Researcher: The target is a protein containing an integration host factor-like helix-two turn-helix domain, and the binder is a nanobody, each numbered sequentially along its chain.

Target sequence: MIPNLTTEQRRANLEKAKAARQRRAAILKGVADGSYSVPDVLNMAGTDDAVARMKVFTLIKAAPGYGFARTQQTMKRLHIAESRRIRGLGANQRAALVEAFS

Starting nanobody: EVQLVESGGGLVQPGGSLRLSCAASGFTFSDYPMSWVRQAPGKGLEWIGRIYIGGSANYNPSLQSLVTISRDNSKNTLYLQMNSLRAEDTATYYCARNKKGNGLVLDYWGQGTTVTVSS

A model of the two together, with the target as the first chain:
Amino acid sequence: MIPNLTTEQRRANLEKAKAARQRRAAILKGVADGSYSVPDVLNMAGTDDAVARMKVFTLIKAAPGYGFARTQQTMKRLHIAESRRIRGLGANQRAALVEAFS
Amino acid sequence: EVQLVESGGGLVQPGGSLRLSCAASGFTFSDYPMSWVRQAPGKGLEWIGRIYIGGSANYNPSLQSLVTISRDNSKNTLYLQMNSLRAEDTATYYCARNKKGNGLVLDYWGQGTTVTVSS
């Protein structure tokens, strides 16, 4: 009853990835409906690894009134690369993002 | 059976400070964004601000320098700190709950607490 470590590791990794995607989706739904602010989500990332790995672009686009173009313009104005994840924000970028959504 | 009960209103001199409280019951307080709204005598409703589930707040820009919203989920209590009060801040202050799933709608309101700013 002991599967090889590679197969068991693959199954565990898939379940962890699924849980992380579900967690991020739930957070983004809360941003879209006004339950969470963008700054709230940035703060959650300090203790939630699934949230910390979220793309900043995805987070901003979830906010009410933000489509692709407005999100892209905001990222450019704040000097944040489109591929940047929350965990990769510099202190100045984080502060500017918090101010923009306060 | 949702209840929101404001307290802490009263008479205060111009330049003074006041902290209002809102005791919440009948729902899971920590699951909801919460708002403060005020109404000056003879005027319409003026939104003050909202505190989100995660604890950050968003304010009416015209009031932002005067107010701070906070919450204590362990006490099911919402707070409004007001500083440097002026006569024009005389109003009834209401606590309101933002609707879960549509946080832009206020679905339950307290009866309000009256603040009078006068010399």

Where do they meet?

Modeller: The site centres on the target's loop of Gly34, Ser35, Tyr36 and Ser37, flanked by helical Asp33 and Asp40. In the nanobody's CDR2, Tyr52 lies along that loop, Ile53 meets its middle, and Gly54 and Ser56 hydrogen-bond to target Asp40. Pro33 in CDR1 rests on target Ser35, while Gly103 in CDR3 pairs backbones with target Asp33. Every structure and effect on binding discussed here is computed, not measured.

Researcher: The starting nanobody is our working design. Its Ile53 shares a backbone hydrogen bond with target Ser35 and leans on Ser35 and Tyr36. What does Ile53Thr do?

Modeller: It ranks far lower, and no reliable complex emerges. Threonine keeps the branched shape but brings a hydroxyl, which probably suits this contact less than pure hydrocarbon does.

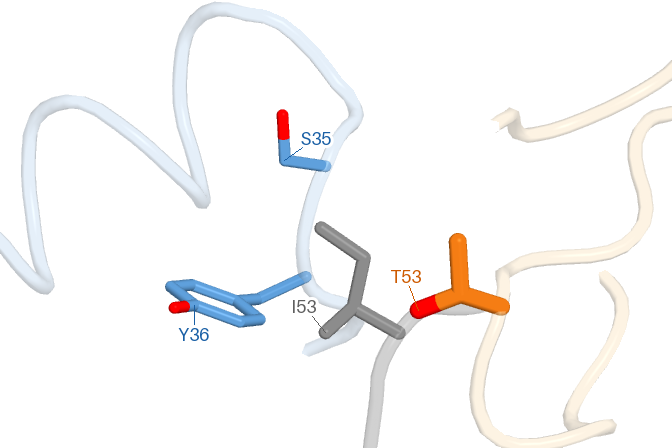
Ile53Thr beside target Ser35 and Tyr36, with the old side chain gray, the new one orange and target residues blue. Only one of the repeated predictions is pictured each time, with dashes for its possible hydrogen bonds; only those that persist from model to model count as bonds in the text.

Researcher: What about Ser56Arg/Leu104Ile? Ser56 hydrogen-bonds to target Ser37 and Asp40, while Leu104 in CDR3 has no steady contact.

Modeller: The pair is predicted to weaken binding greatly, leaving the nanobody's placement uncertain. Arginine may be too long to replace serine's close hydrogen bonds, though neither mutation is isolated.

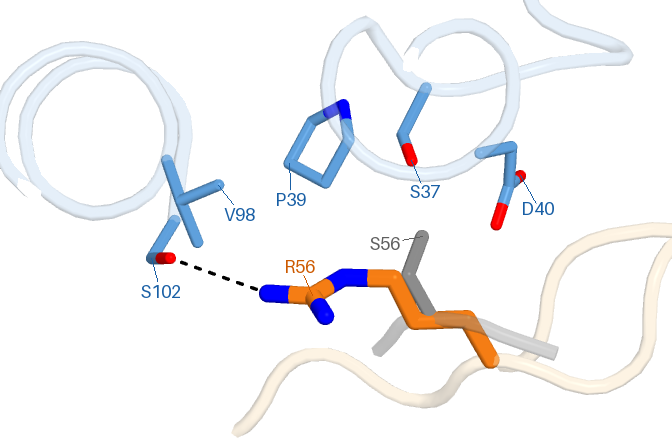
Ser56Arg with target Ser37, Pro39 and Asp40.

Researcher: Pro33Ala/Gly54Ile changes the proline resting on target Ser35 and the glycine whose backbone bonds to target Asp40. How does it fare?

Modeller: It ranks much lower, with no dependable pose. Losing proline's rigid ring could loosen CDR1, or isoleucine could strain CDR2.

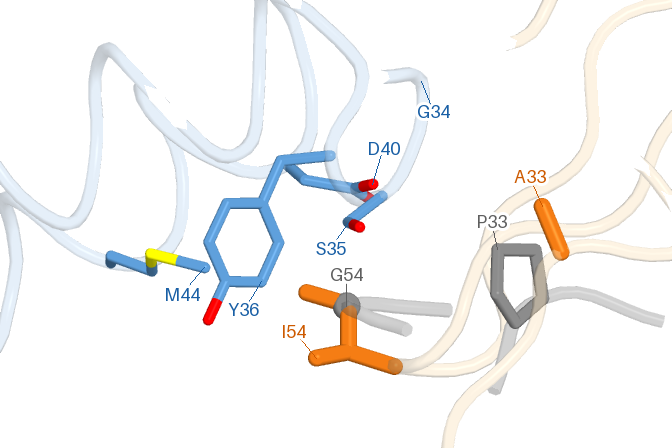
Pro33Ala/Gly54Ile near target Ser35, Tyr36 and Asp40.

Researcher: And Pro33Tyr/Ser56Lys, replacing that same proline and the serine bonded to target Ser37 and Asp40?

Modeller: This is predicted to be severely damaging, and the contacts cannot be assigned. Both replacements are much larger, so crowding is plausible, despite lysine's charge complementing target Asp40.

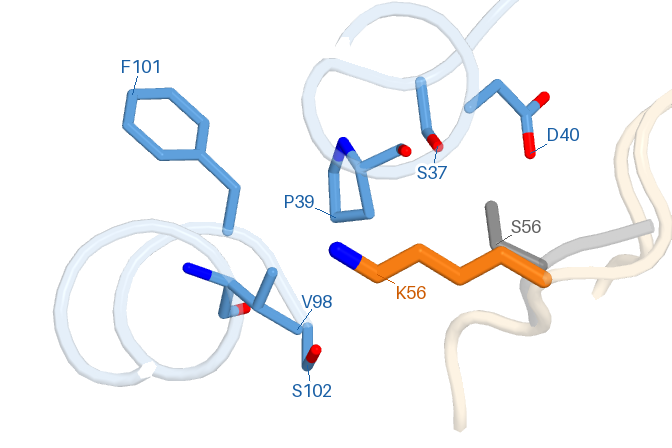
Ser56Lys, overlaid on the earlier pose, with target Ser37, Pro39 and Asp40.

Researcher: Ile53Val shortens the side chain lying against target Ser35 and Tyr36. What follows?

Modeller: It is predicted to strengthen binding and becomes the working design. Valine keeps both contacts and the backbone hydrogen bond, while the nanobody's Tyr52 loses its contact with target Ser35. Valine and threonine are similar in size, so their opposite outcomes suggest a preference for something both compact and nonpolar.

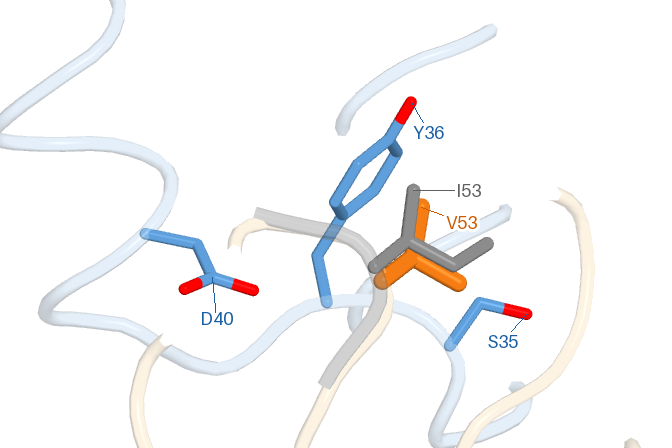
Ile53Val beside target Ser35, Tyr36 and Asp40.

Researcher: Tyr52 now covers target Gly34, Tyr36 and Ser37, and Ser56 still bonds to target Ser37 and Asp40. How does Tyr52Gly/Ser56Asp compare?

Modeller: It ranks far lower, without a trustworthy arrangement. Glycine removes a broad aromatic surface, and aspartate puts negative charge near target Asp40. Either could be responsible.

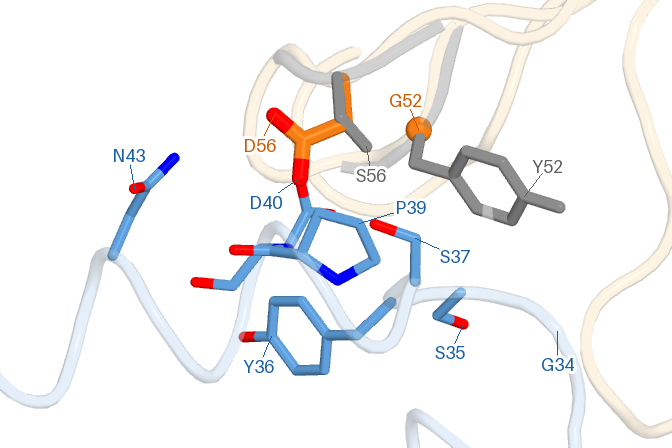
Tyr52Gly/Ser56Asp, overlaid on the earlier pose, with target Gly34, Tyr36, Ser37 and Asp40.

Researcher: Consider Asp31Glu/Val53Phe. Asp31 in CDR1 only grazes target Ser35, whereas Val53 sits against Ser35 and Tyr36.

Modeller: Binding is predicted to weaken sharply, and the complex is unresolved. An oversized ring at position 53 would fit the preference for valine, but the glutamate may contribute.

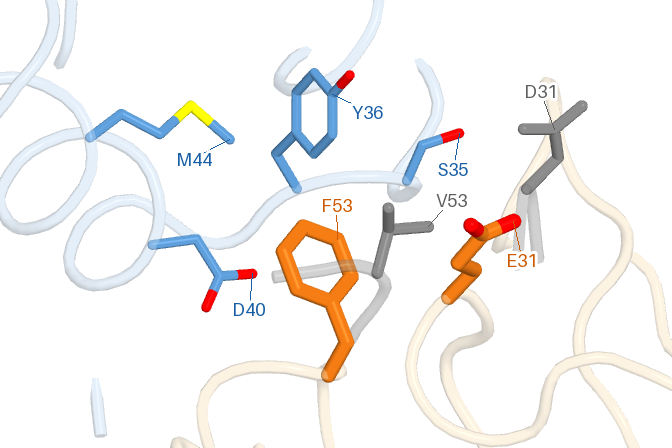
Asp31Glu/Val53Phe near target Ser35, Tyr36 and Asp40.

Researcher: Val53Ile/Leu104Asp restores isoleucine against target Ser35 and Tyr36 and charges a position with no lasting contact. Where does it rank?

Modeller: Lower than the working design. Ile53 makes the same contacts as valine, Asp104 finds no steady partner, and the nanobody's Asn58 gains a hydrogen bond to the backbone of target Ser102. These contacts do not explain the drop, although it agrees with valine's earlier advantage.

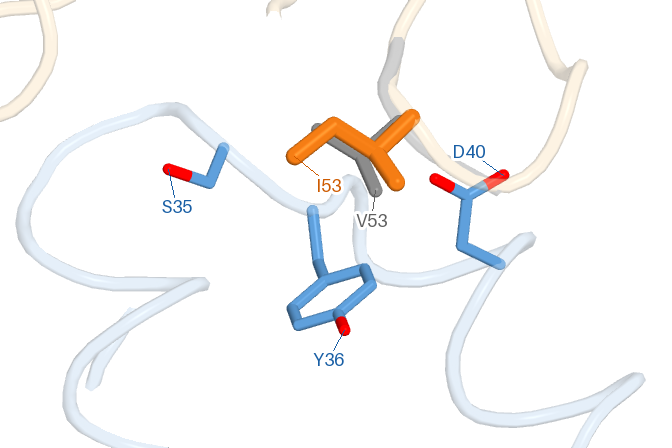
Val53Ile beside target Ser35, Tyr36 and Asp40.

Researcher: What of Pro33Met/Tyr52Val, where proline meets target Ser35 and tyrosine spans target Gly34, Tyr36 and Ser37?

Modeller: The combination is predicted to be very damaging, with no clear docking position. Valine probably cannot cover the loop as a ring does, and flexible methionine may substitute poorly for proline.

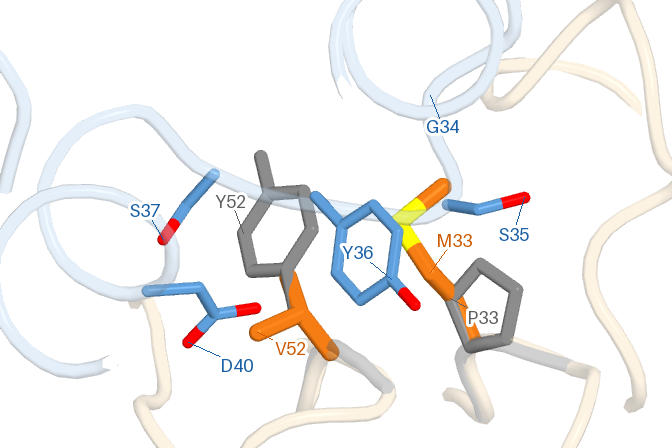
Pro33Met/Tyr52Val, overlaid on the earlier pose, with target Gly34, Ser35, Tyr36 and Ser37.

Researcher: Neither Ala57 in CDR2 nor Val105 in CDR3 consistently touches the target. What happens with Ala57Thr/Val105Thr?

Modeller: It ranks higher, and both mutations join the working design. Neither threonine makes a steady target contact, so the gain has no direct explanation at the interface. An effect on loop shape is possible, from either or both.

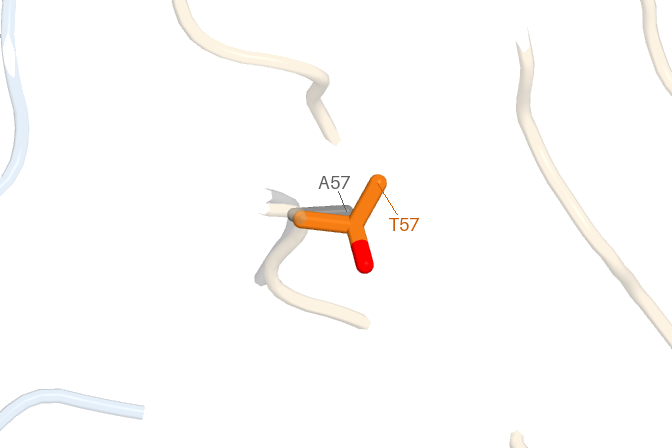
Ala57Thr, with no target residue close enough to draw.

Researcher: In this design, Gly54 bonds through its backbone to target Asp40, and Lys100 in CDR3 lies against target Asp33. How about Gly54Trp/Lys100His?

Modeller: That ranks far lower and yields no credible pose. Tryptophan may be too bulky for the glycine's place, while histidine gives up most of the positive charge beside an acidic residue.

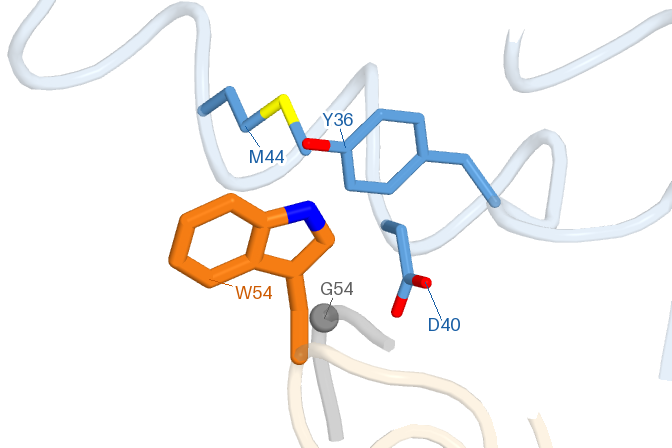
Gly54Trp, overlaid on the earlier pose, with target Tyr36, Asp40 and Met44.

Researcher: Val53Gly/Gly54Met alters neighbours, the first touching target Ser35 and Tyr36, the second bonded to target Asp40. What is the prediction?

Modeller: It is predicted to weaken binding substantially, and the new contacts are uncertain. Moving the glycine one place removes valine's nonpolar surface and may change how CDR2 bends.

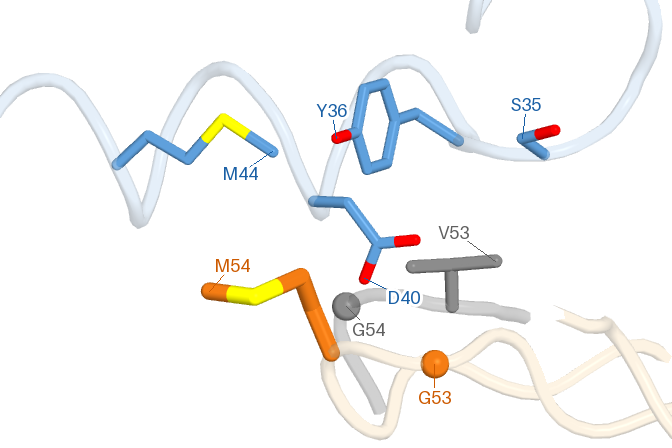
Val53Gly/Gly54Met near target Ser35, Tyr36, Asp40 and Met44.

Researcher: Val53Ile/Thr105Val restores two starting residues, one against target Ser35 and Tyr36, the other without a regular partner. How does that do?

Modeller: It ranks much lower. Contacts at those positions are unchanged, but others shift. The nanobody's Gly55 loses a backbone hydrogen bond to target Asp40, Lys100 leaves target Asp33, and the backbone pairing with Asp33 passes from the nanobody's Gly101 to Gly103. Together, the reversions appear to alter how both loops sit.

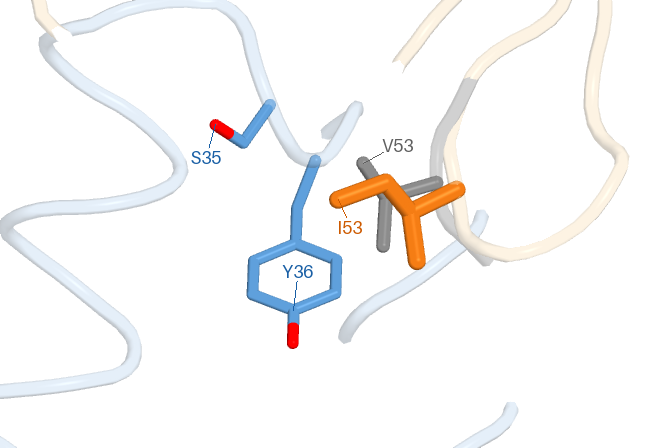
Val53Ile with target Ser35 and Tyr36.

Researcher: What does Pro33Glu do alone, at the contact with target Ser35?

Modeller: It is predicted to be highly damaging, with no convincing complex. Here the loss belongs to position 33. A long, charged side chain probably replaces neither proline's compact surface nor its restraint on the backbone.

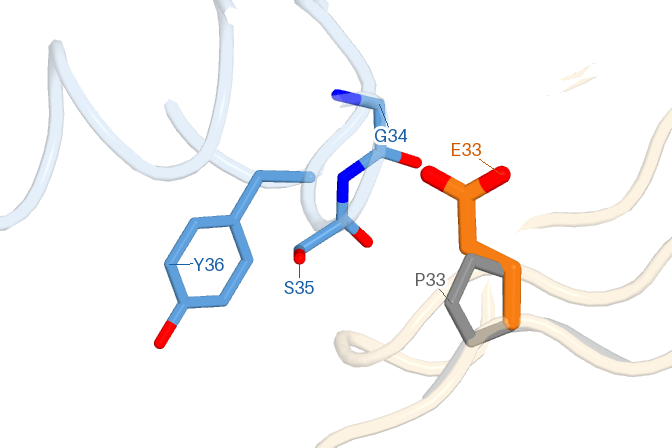
Pro33Glu, overlaid on the earlier pose, with target Gly34, Ser35 and Tyr36.

Researcher: And Pro33Ala/Gly54Met, changing the residues that meet target Ser35 and Asp40, respectively?

Modeller: This design ranks far lower. Ala33 just brushes target Gly34, while Met54 lies against target Tyr36, Asp40 and Met44. The nanobody's Asn58 gains a bond to the backbone of target Ser102, but positions 54 and 55 both lose their backbone bonds to Asp40. The added packing seemingly cannot repay the loss of those bonds and the proline contact.

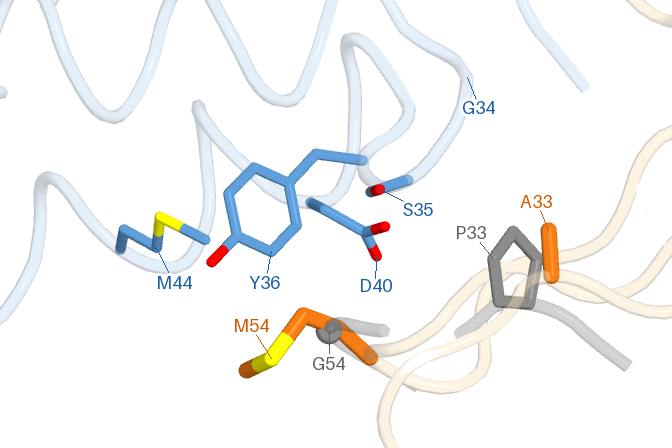
Pro33Ala/Gly54Met with target Gly34, Ser35, Tyr36, Asp40 and Met44.

Researcher: Pro33Gln puts an uncharged side chain where proline meets target Ser35. What results?

Modeller: A large weakening of binding is predicted, and the nanobody cannot be placed reliably. Since glutamine fares as poorly as glutamate, charge alone is an unlikely cause. Added length or the missing ring fits both.

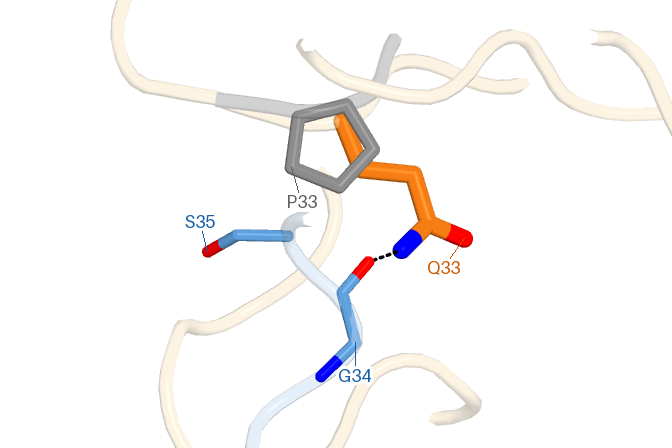
Pro33Gln beside target Gly34 and Ser35.

Researcher: Asp31Glu/Gly54Asn involves the faint contact with target Ser35 and the backbone bond to target Asp40. How does it rank?

Modeller: Far lower, with no well-defined interface. Asparagine can often adopt glycine's backbone angles, so there may be little room for a side chain here, but Asp31Glu cannot be excluded as the cause.

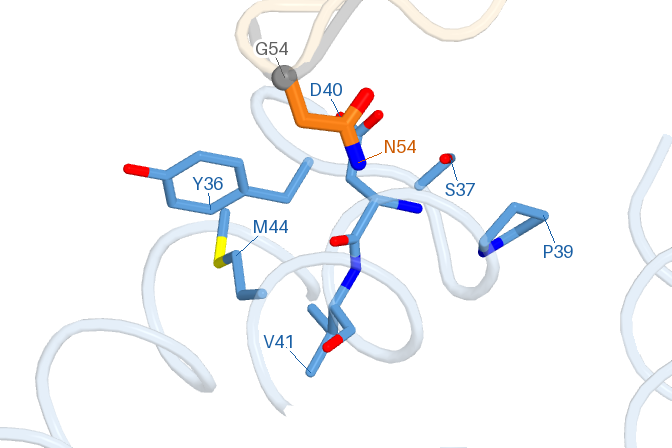
Gly54Asn, overlaid on the earlier pose, with target Tyr36, Ser37 and Asp40.

Researcher: Take Tyr52Phe/Gly103Leu. Tyr52 lies across target Gly34, Tyr36 and Ser37, and Gly103 now only skims target Asp33.

Modeller: The pair is predicted to be advantageous and enters the working design. Phe52 keeps the same contacts, suggesting that the hydroxyl is dispensable, and Leu103 settles against target Gly34. A glycine leaves its backbone exposed for a nonpolar side chain to cover, which may help, though the credit cannot be divided between the mutations.

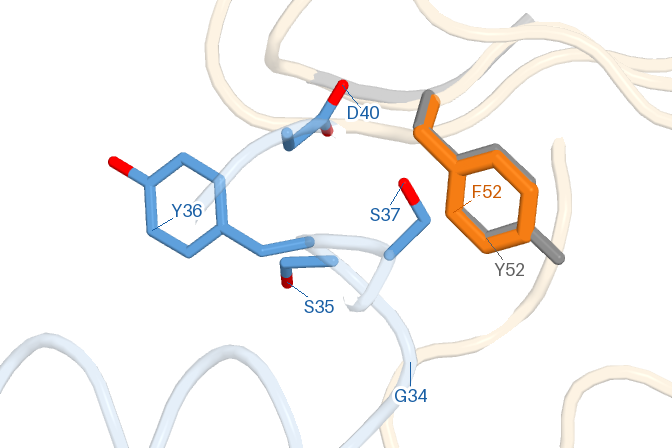
Tyr52Phe with target Gly34, Tyr36 and Ser37.

Researcher: Leu104 still has no steady target contact. What does Leu104Asp do by itself?

Modeller: It is predicted to be tolerated, ranking about the same, so the working design keeps leucine. Asp104 likewise finds no consistent partner. This hints that isoleucine caused the drop in Val53Ile/Leu104Asp, although the surrounding sequence differs.

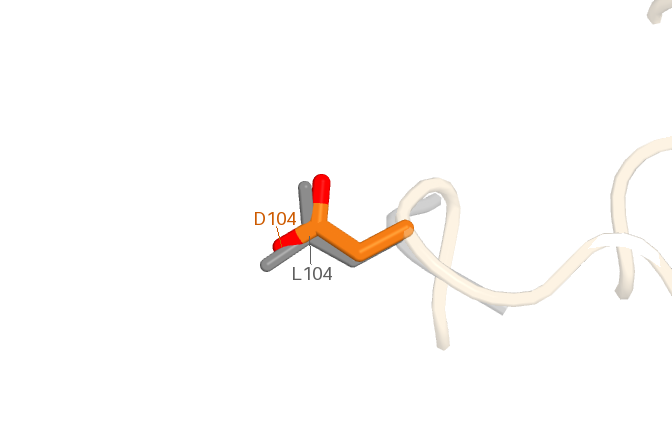
Leu104Asp, with no target residue near enough to show.

Researcher: Which design is best overall?

Modeller: The one carrying Tyr52Phe/Ile53Val/Ala57Thr/Gly103Leu/Val105Thr, which ranks far higher than the start and has a confidently predicted interface.

Its sequence is: EVQLVESGGGLVQPGGSLRLSCAASGFTFSDYPMSWVRQAPGKGLEWIGRIFVGGSTNYNPSLQSLVTISRDNSKNTLYLQMNSLRAEDTATYYCARNKKGNLLTLDYWGQGTTVTVSS

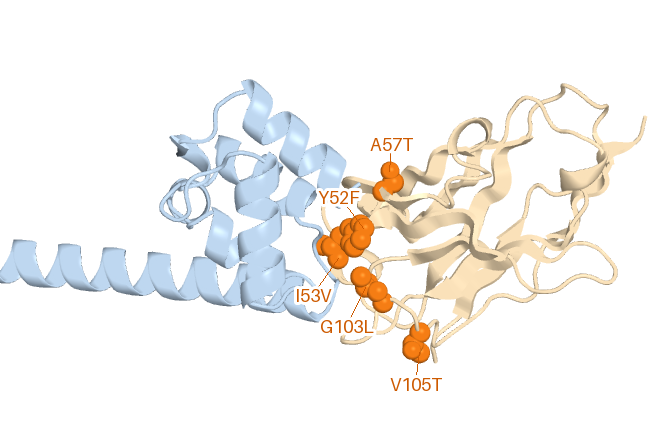
The whole final complex, with the target pale blue, the nanobody pale orange and side chains that differ from the start as orange spheres.

Researcher: What does this target want from a binder?

Modeller: The predictions favor close packing on the target's Gly34 to Ser37 loop, with hydrogen bonds to the aspartates on either side. CDR2 carries most of this. It does best with an aromatic ring at 52 and a compact, nonpolar valine at 53, whose backbone pairs with target Ser35. Small residues follow, with Gly54, Gly55 and Ser56 offering their backbones to target Asp40, and the serine hydroxyl reaching target Ser37 and Asp40.

In CDR1, proline is favored at 33, against target Ser35. In CDR3, Lys100 and the backbone of Gly101 meet target Asp33, and Leu103 covers target Gly34. Threonines at 57 and 105 are favored as a pair without steady contact, while 104 accepts leucine or aspartate.

The predictions argue against threonine at 53 and long polar side chains at 33. On the less direct evidence of paired mutations, they also discourage removing the ring at 52, placing glycine or phenylalanine at 53, adding a side chain at 54, and putting either charge at 56.